The target is the KH-like domain of the GTPase Der from Chlorobium luteolum.

Target sequence: RKISTSALNRFLEEALAANHPSTRTGKELKIKYMTQIEAPWPVFAFFCNNPELVQTNFRKFLENKLREKFSLEGVTISLRFMQK

The site spans a β-sheet face and an adjoining helix, with exposed hydrophobic side chains bordered by lysines and polar groups.

Starting 71-residue minibinder: MTPEEQLDQLFVRVAEAEIRYEAAGRFTPAVKREVDYLLDAVMGLMRGNESDETKRRLIARYRARLRAAMA

The two are predicted to dock like this:
């Protein structure tokens, strides 16, 4: 089911406030916004300054919070990080 | 459809265009700049407090710019 971009970006703001991502080099990961794109299963695109700064533990944090917030437990989802 | 719903759909269309063009290797620097601008502009309008009339006018403008960029 399609989740609105507005709802997703409110979620993103709350998630980042709760757990500011750290990086291995100390460079700041900045995620500007997100949306859900058209696909056979839920795919969430995040637009950020440098996708290579996204660590596995932070990606898992986002997945868990998405599943909790939008009732997607047990649902295959994909997170995609785009540079902008 | 409400301006909020139109903005939501427009943001998705811009995001999907960026993803498709990047995957296909079709972006010039100018097209990349335009699409990145449109993502920021539409999100700003979604987060802002503009009147419905202003939102509708800007939505039409941004749709036209996306069509031109993707032509």

All structures and binding effects here are computed predictions, not experimental findings. Each variant is compared with the template, the best design so far, and swaps are carried forward only where stated.

## Variant 1: L39R

Binder L39, in helix 2, rests against target Y33, F47 and K84. For predicted binding, L39R is strongly detrimental. No reliable complex emerges, probably because a charged side chain suits this aromatic patch poorly.

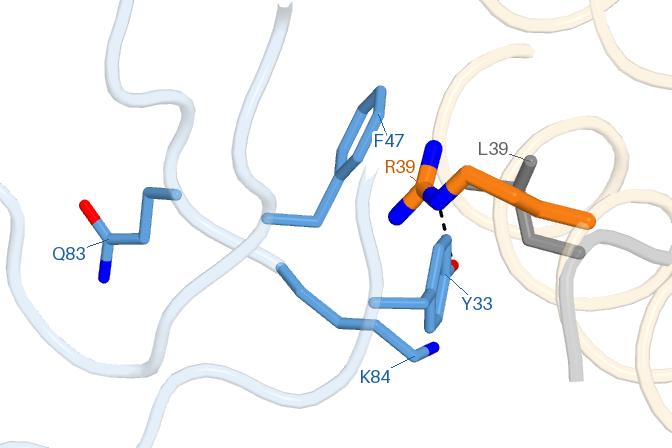
L39R (old side chain gray, new orange) with target Y33, F47, Q83 and K84 (blue). The close-ups each come from a single predicted structure, whose polar contacts are dashed; a bond that most other predictions lack is treated as absent in the text.

## Variant 2: K32Q

The binder's K32 hydrogen-bonds to the backbone of target Q83. If K32Q is introduced, binding is expected to weaken. Glutamine makes no lasting contact, perhaps because it lacks lysine's reach.

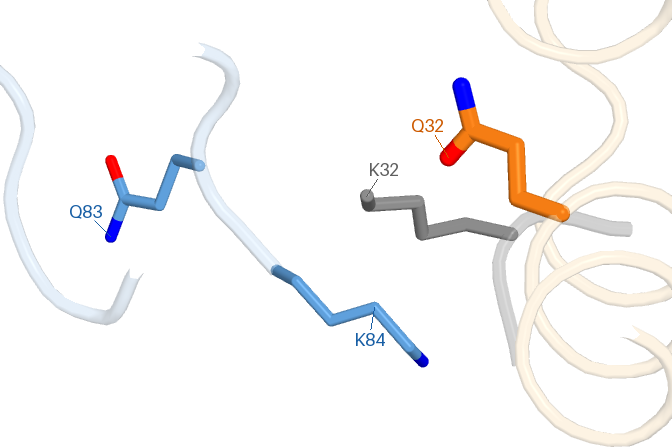
K32Q beside target Q83 and K84.

## Variant 3: V12W

Binder V12, in helix 1, only grazes target K2, T5, T35 and Q36. When you put in V12W, predicted affinity falls. Tryptophan lies against target K2 and E38 and hydrogen-bonds to the Q36 backbone; these added contacts do not explain the loss.

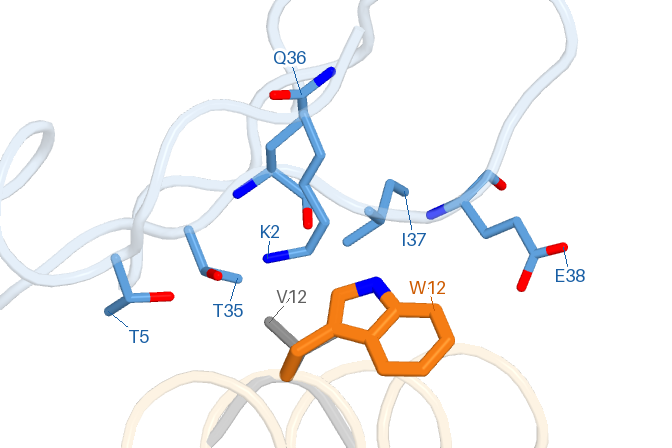
V12W among target K2, Q36 and E38.

## Variant 4: D36S

Binder D36, in helix 2, leans on target K84. With D36S, modelled binding moves upward, and this becomes the template. Serine hydrogen-bonds to K84, while binder E18 and I19 gain contact with target M82 and R80, respectively. Binder K32 loses its backbone bond, but the smaller residue may let the helices settle better.

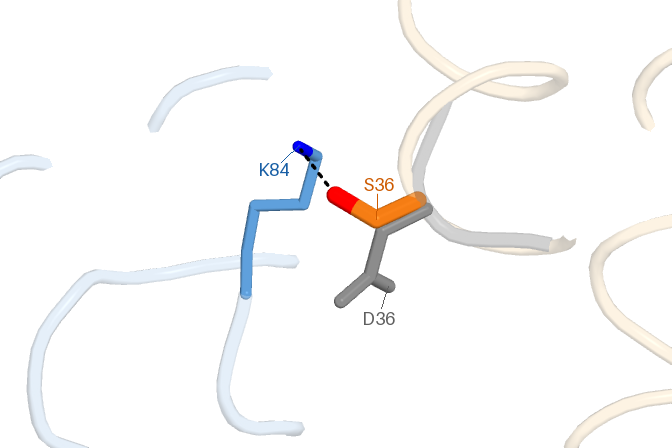
D36S beside target K84.

## Variant 5: E16L

Binder E16, in helix 1, touches target I37 and hydrogen-bonds to the E38 backbone. E16L is predicted to be highly detrimental to binding. Leucine keeps neither contact, suggesting that a polar tip is needed to secure this side chain to the target loop.

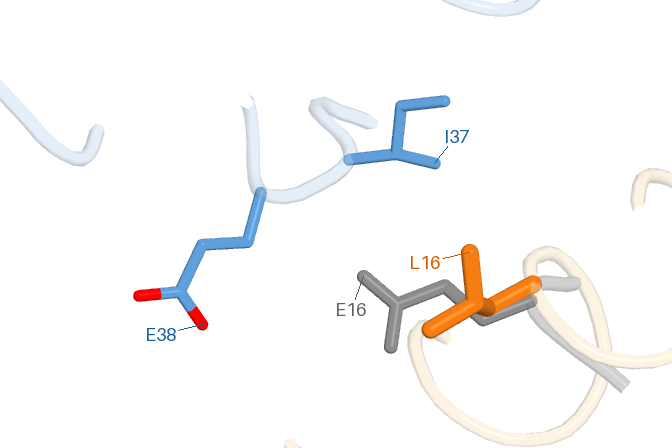
E16L near target I37 and E38.

## Variant 6: V12L

Binder V12 sits loosely by target K2, T5, T35 and Q36. If V12L is introduced, computed binding weakens sharply. Leucine reaches target I37, but binder E16 loses its hold on I37 and E38, and binder D8 loses a hydrogen bond to target T5. Leucine apparently displaces more useful contacts.

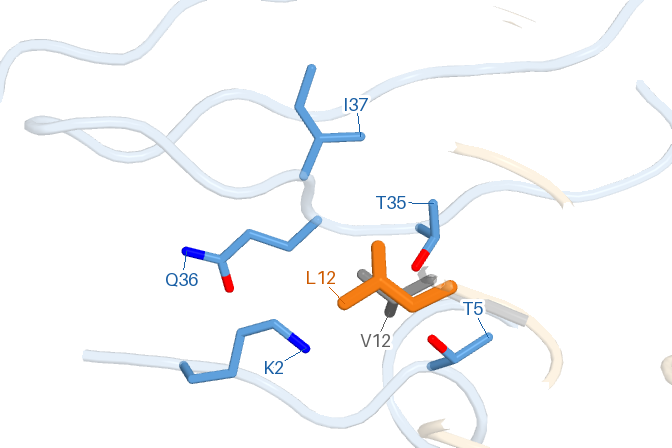
V12L among target T5, T35 and I37.

## Variant 7: A15Y + M43N

Binder A15 meets target F47, and binder M43 lies across target N9 and Y33. With both swaps, predicted affinity plunges, and the binder has no dependable placement. Tyrosine may crowd F47, or asparagine may leave Y33 uncovered; neither effect is isolated.

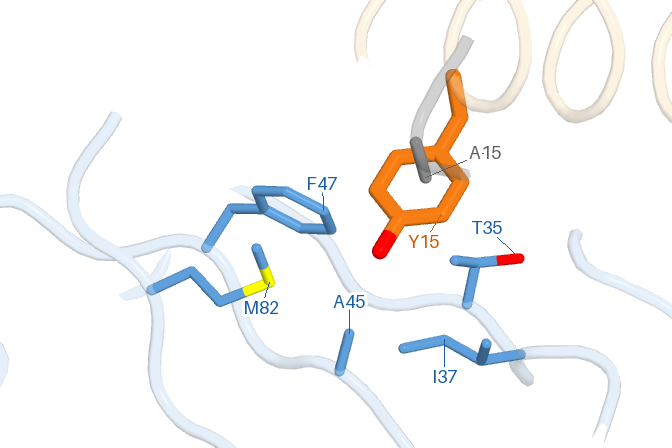
A15Y facing target I37, F47 and M82.

## Variant 8: D8L + V12T

Binder D8 nestles against target S4 and T5, hydrogen-bonding to the T5 side chain and the T5 and S6 backbone. Binder V12 makes only glancing contact nearby. The predicted direction for binding is steeply downward, with no convincing docked arrangement. Aspartate probably caps the start of the target helix, which leucine cannot do.

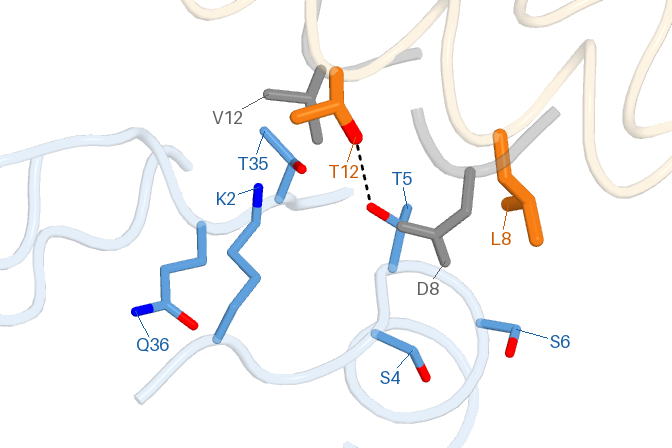
D8L + V12T with target S4, T5, S6 and T35.

## Variant 9: D8Y + S36Y

Binder D8 bonds to target T5 and S6, and binder S36 to target K84. As far as modelled binding goes, the two tyrosines are severely detrimental. The complex becomes uncertain. Either ring could be too bulky for a site that held a short polar group.

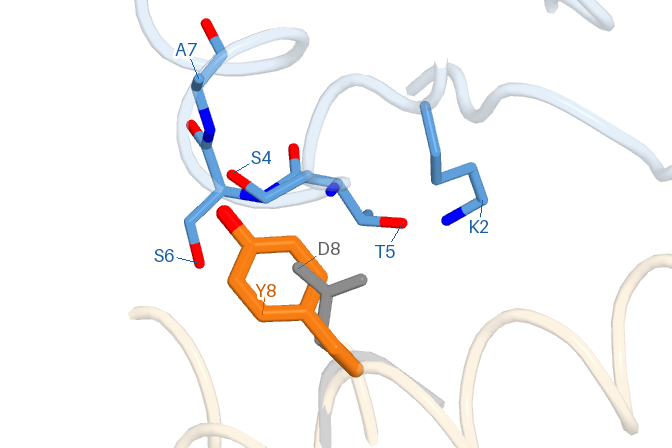
D8Y laid onto the template's pose, near target S4, T5 and S6.

## Variant 10: D8T + L39M

Binder D8 holds target T5 and S6, while binder L39 covers target Y33 and F47. If both swaps are made, binding is expected to weaken greatly. No trustworthy binding mode remains. Threonine lacks aspartate's charge and may cap the helix poorly, though methionine could also contribute.

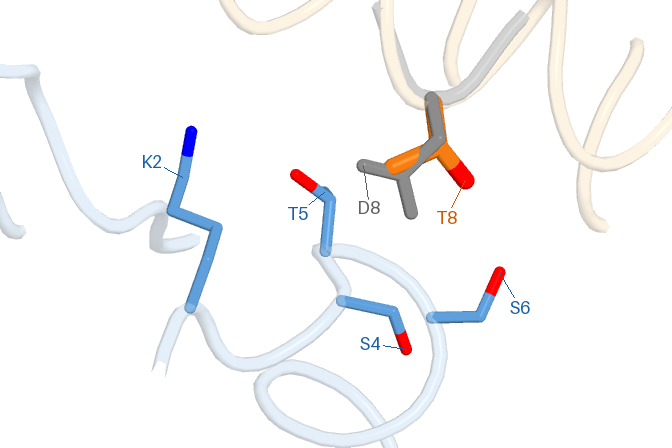
D8T by target K2, S4, T5 and S6.

## Variant 11: I19E + E22N

In helix 1, binder I19 contacts target I37, R80 and M82, and binder E22 brushes M82. When you put in this pair, predicted affinity falls steeply. Glutamate still touches I37 and M82 and forms a salt bridge with R80, while asparagine has no stable partner. The bridge may not repay placing a charge against hydrophobic surface, but the swaps are not separated.

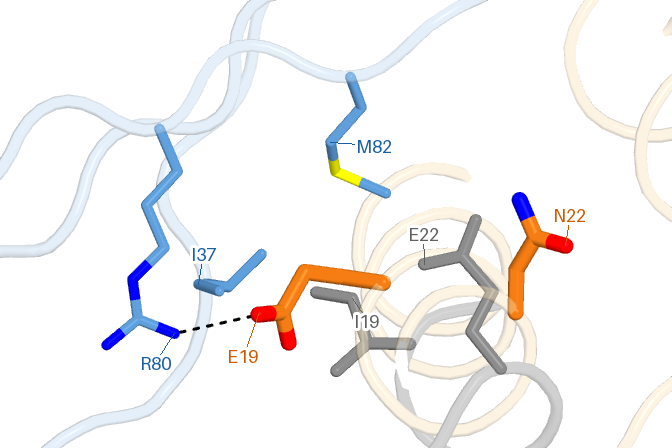
I19E + E22N with target I37, R80 and M82.

## Variant 12: E18V + Y21L

Binder E18 rests on target M82, whereas binder Y21, also in helix 1, has no persistent target contact. Computed binding moves upward, and both swaps enter the template. Valine touches target F47 as well as M82, binder K32 gains a hydrogen bond to target Q83, and leucine stays off the interface. Added hydrophobic packing is plausibly responsible, although an indirect effect of Y21L remains possible.

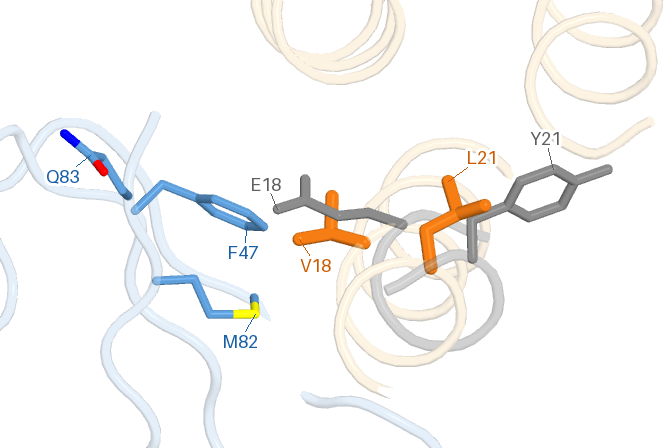
E18V + Y21L with target F47, M82 and Q83.

## Variant 13: S36R + D40N

Binder S36 hydrogen-bonds to target K84. Binder D40 forms salt bridges with target K32 and K84 and a hydrogen bond with Y33. For predicted binding, the pair is very detrimental. Arginine reaches target K84 and the Q83 backbone, and asparagine keeps the Y33 bond, but both bridges vanish. A more positive surface probably suits these lysines badly.

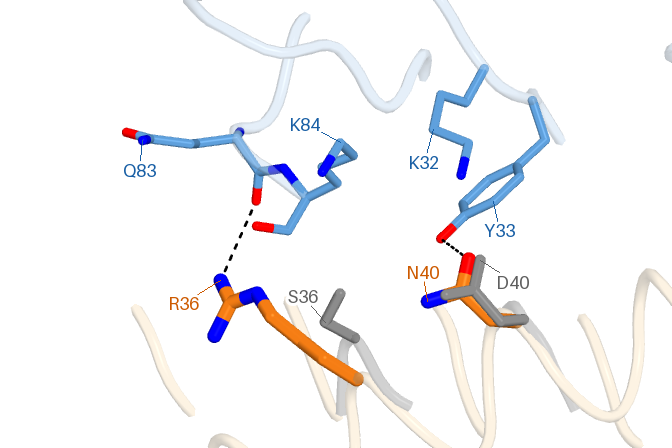
S36R + D40N with target K32, Y33, Q83 and K84.

## Variant 14: D40N

Binder D40 pairs with both target lysines and bonds to target Y33. If D40N is introduced alone, modelled binding weakens. Asparagine hydrogen-bonds to target Y33 and K84 without salt bridges, and binder K32 and S36 each lose a hydrogen bond. With size nearly unchanged, the missing charge is the likely cause.

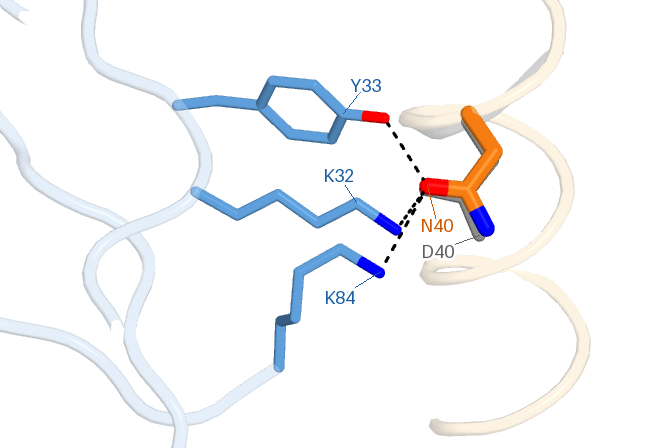
D40N among target K32, Y33 and K84.

## Variant 15: V18Q

Binder V18 sits against target F47 and M82. When you put in V18Q, predicted affinity rises, making this the template. Glutamine gives up F47, keeps M82 and hydrogen-bonds to the target Q83 backbone. That bond seems to outweigh both the lost packing and the loss of binder K32's bond to Q83.

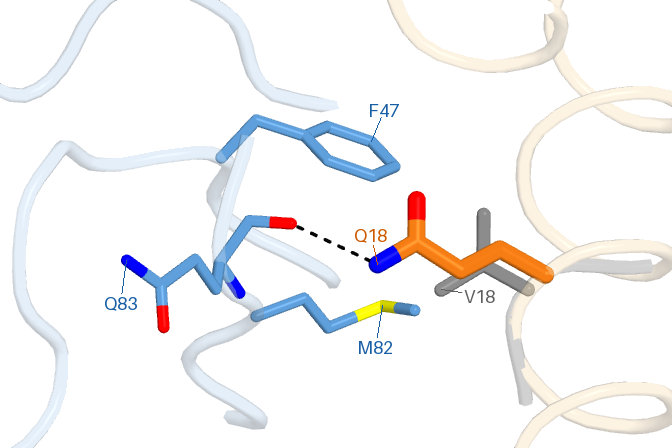
V18Q beside target F47, M82 and Q83.

## Variant 16: Q18Y

Binder Q18 engages target M82 and the Q83 backbone. With Q18Y, the computed direction for binding is downward. Tyrosine keeps the backbone bond but trades M82 for target F47, and binder I19 loses target R80. The ring may fit this edge less well.

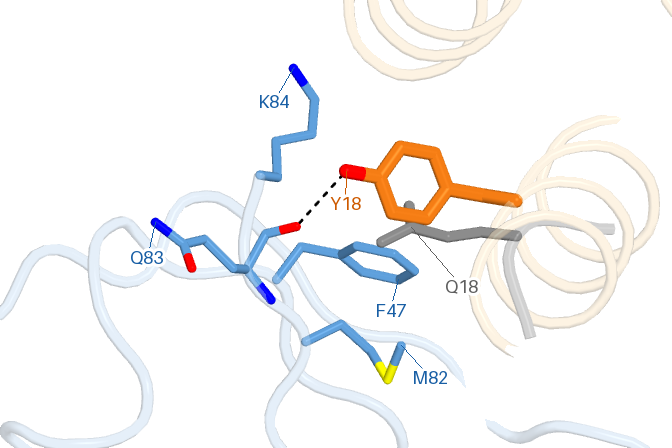
Q18Y with target F47, M82, Q83 and K84.

## Variant 17: V12S

Binder V12 skims target K2, T5, T35, Q36 and I37. As far as predicted binding goes, V12S is neutral. Serine hydrogen-bonds to target K2, T35 and the Q36 backbone, perhaps merely replacing bonds those groups made with water.

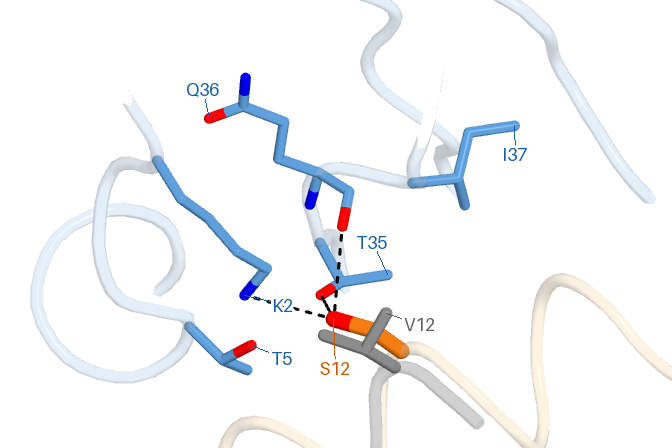
V12S among target K2, T35 and Q36.

## Variant 18: V12T + Q18Y

Binder V12 lies lightly near target K2 and T35, while binder Q18 holds target M82 and Q83. If both are swapped, binding is expected to weaken. Threonine hydrogen-bonds to K2 and T35, and tyrosine again shifts from M82 to target F47. Given its effect alone, Q18Y could account for the decline.

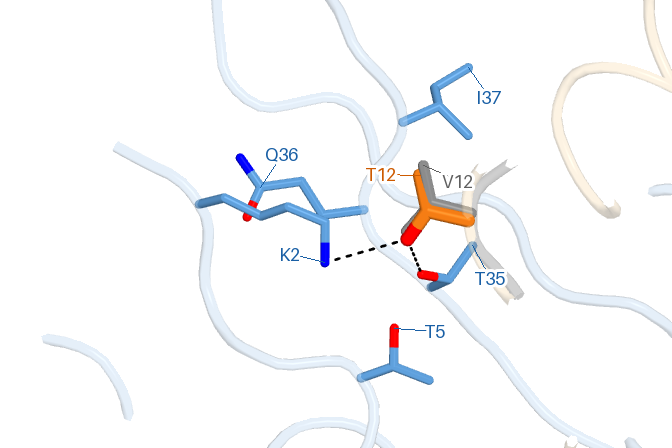
V12T near target K2, T5 and T35.

## Variant 19: E22Q

Binder E22 scarcely reaches target R80 and M82. When you put in E22Q, predicted affinity holds about level. Glutamine just brushes M82, suggesting that this peripheral charge matters little.

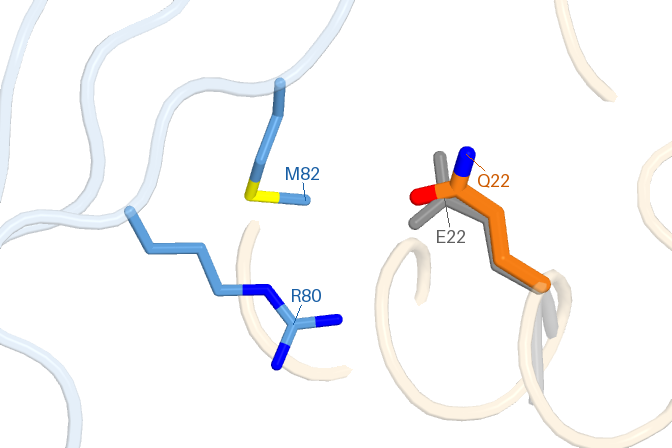
E22Q near target R80 and M82.

## What the predictions favor

The best design is variant 15, which carries E18Q + Y21L + D36S relative to the start and is predicted to bind far better.

Final sequence: MTPEEQLDQLFVRVAEAQIRLEAAGRFTPAVKREVSYLLDAVMGLMRGNESDETKRRLIARYRARLRAAMA

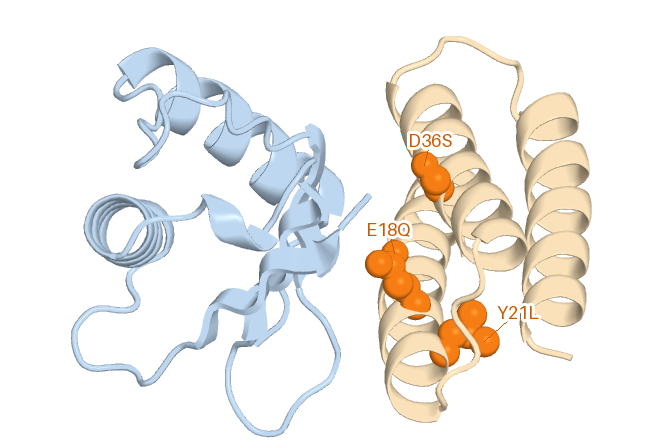
The final complex, with the target pale blue, the binder pale orange and side chains that differ from the start as orange spheres.

On binder helix 1, the predictions favor D8 at the start of the target helix, although every replacement came with a second swap. They also favor E16 and Q18, whose polar tips reach the backbone of target E38 and Q83. On binder helix 2, they favor a small hydrogen-bonding S36 beside target K84 and a negative D40 between target K32 and K84.

Binder F11, A15, I19, L39 and M43 supply hydrophobic cover for target Y33, I37, F47 and M82, though only L39 is tested alone. Binder M46 against target T5 and S6, and the salt bridge from binder R47 to target E13, remain untested.

Binder position 12 accepts a small valine or serine, and position 22 accepts glutamate or glutamine. The predictions argue against leucine or tryptophan at 12, tyrosine at 18, glutamine at binder position 32, charge in the hydrophobic centre, and removing the acid that faces the target's lysines.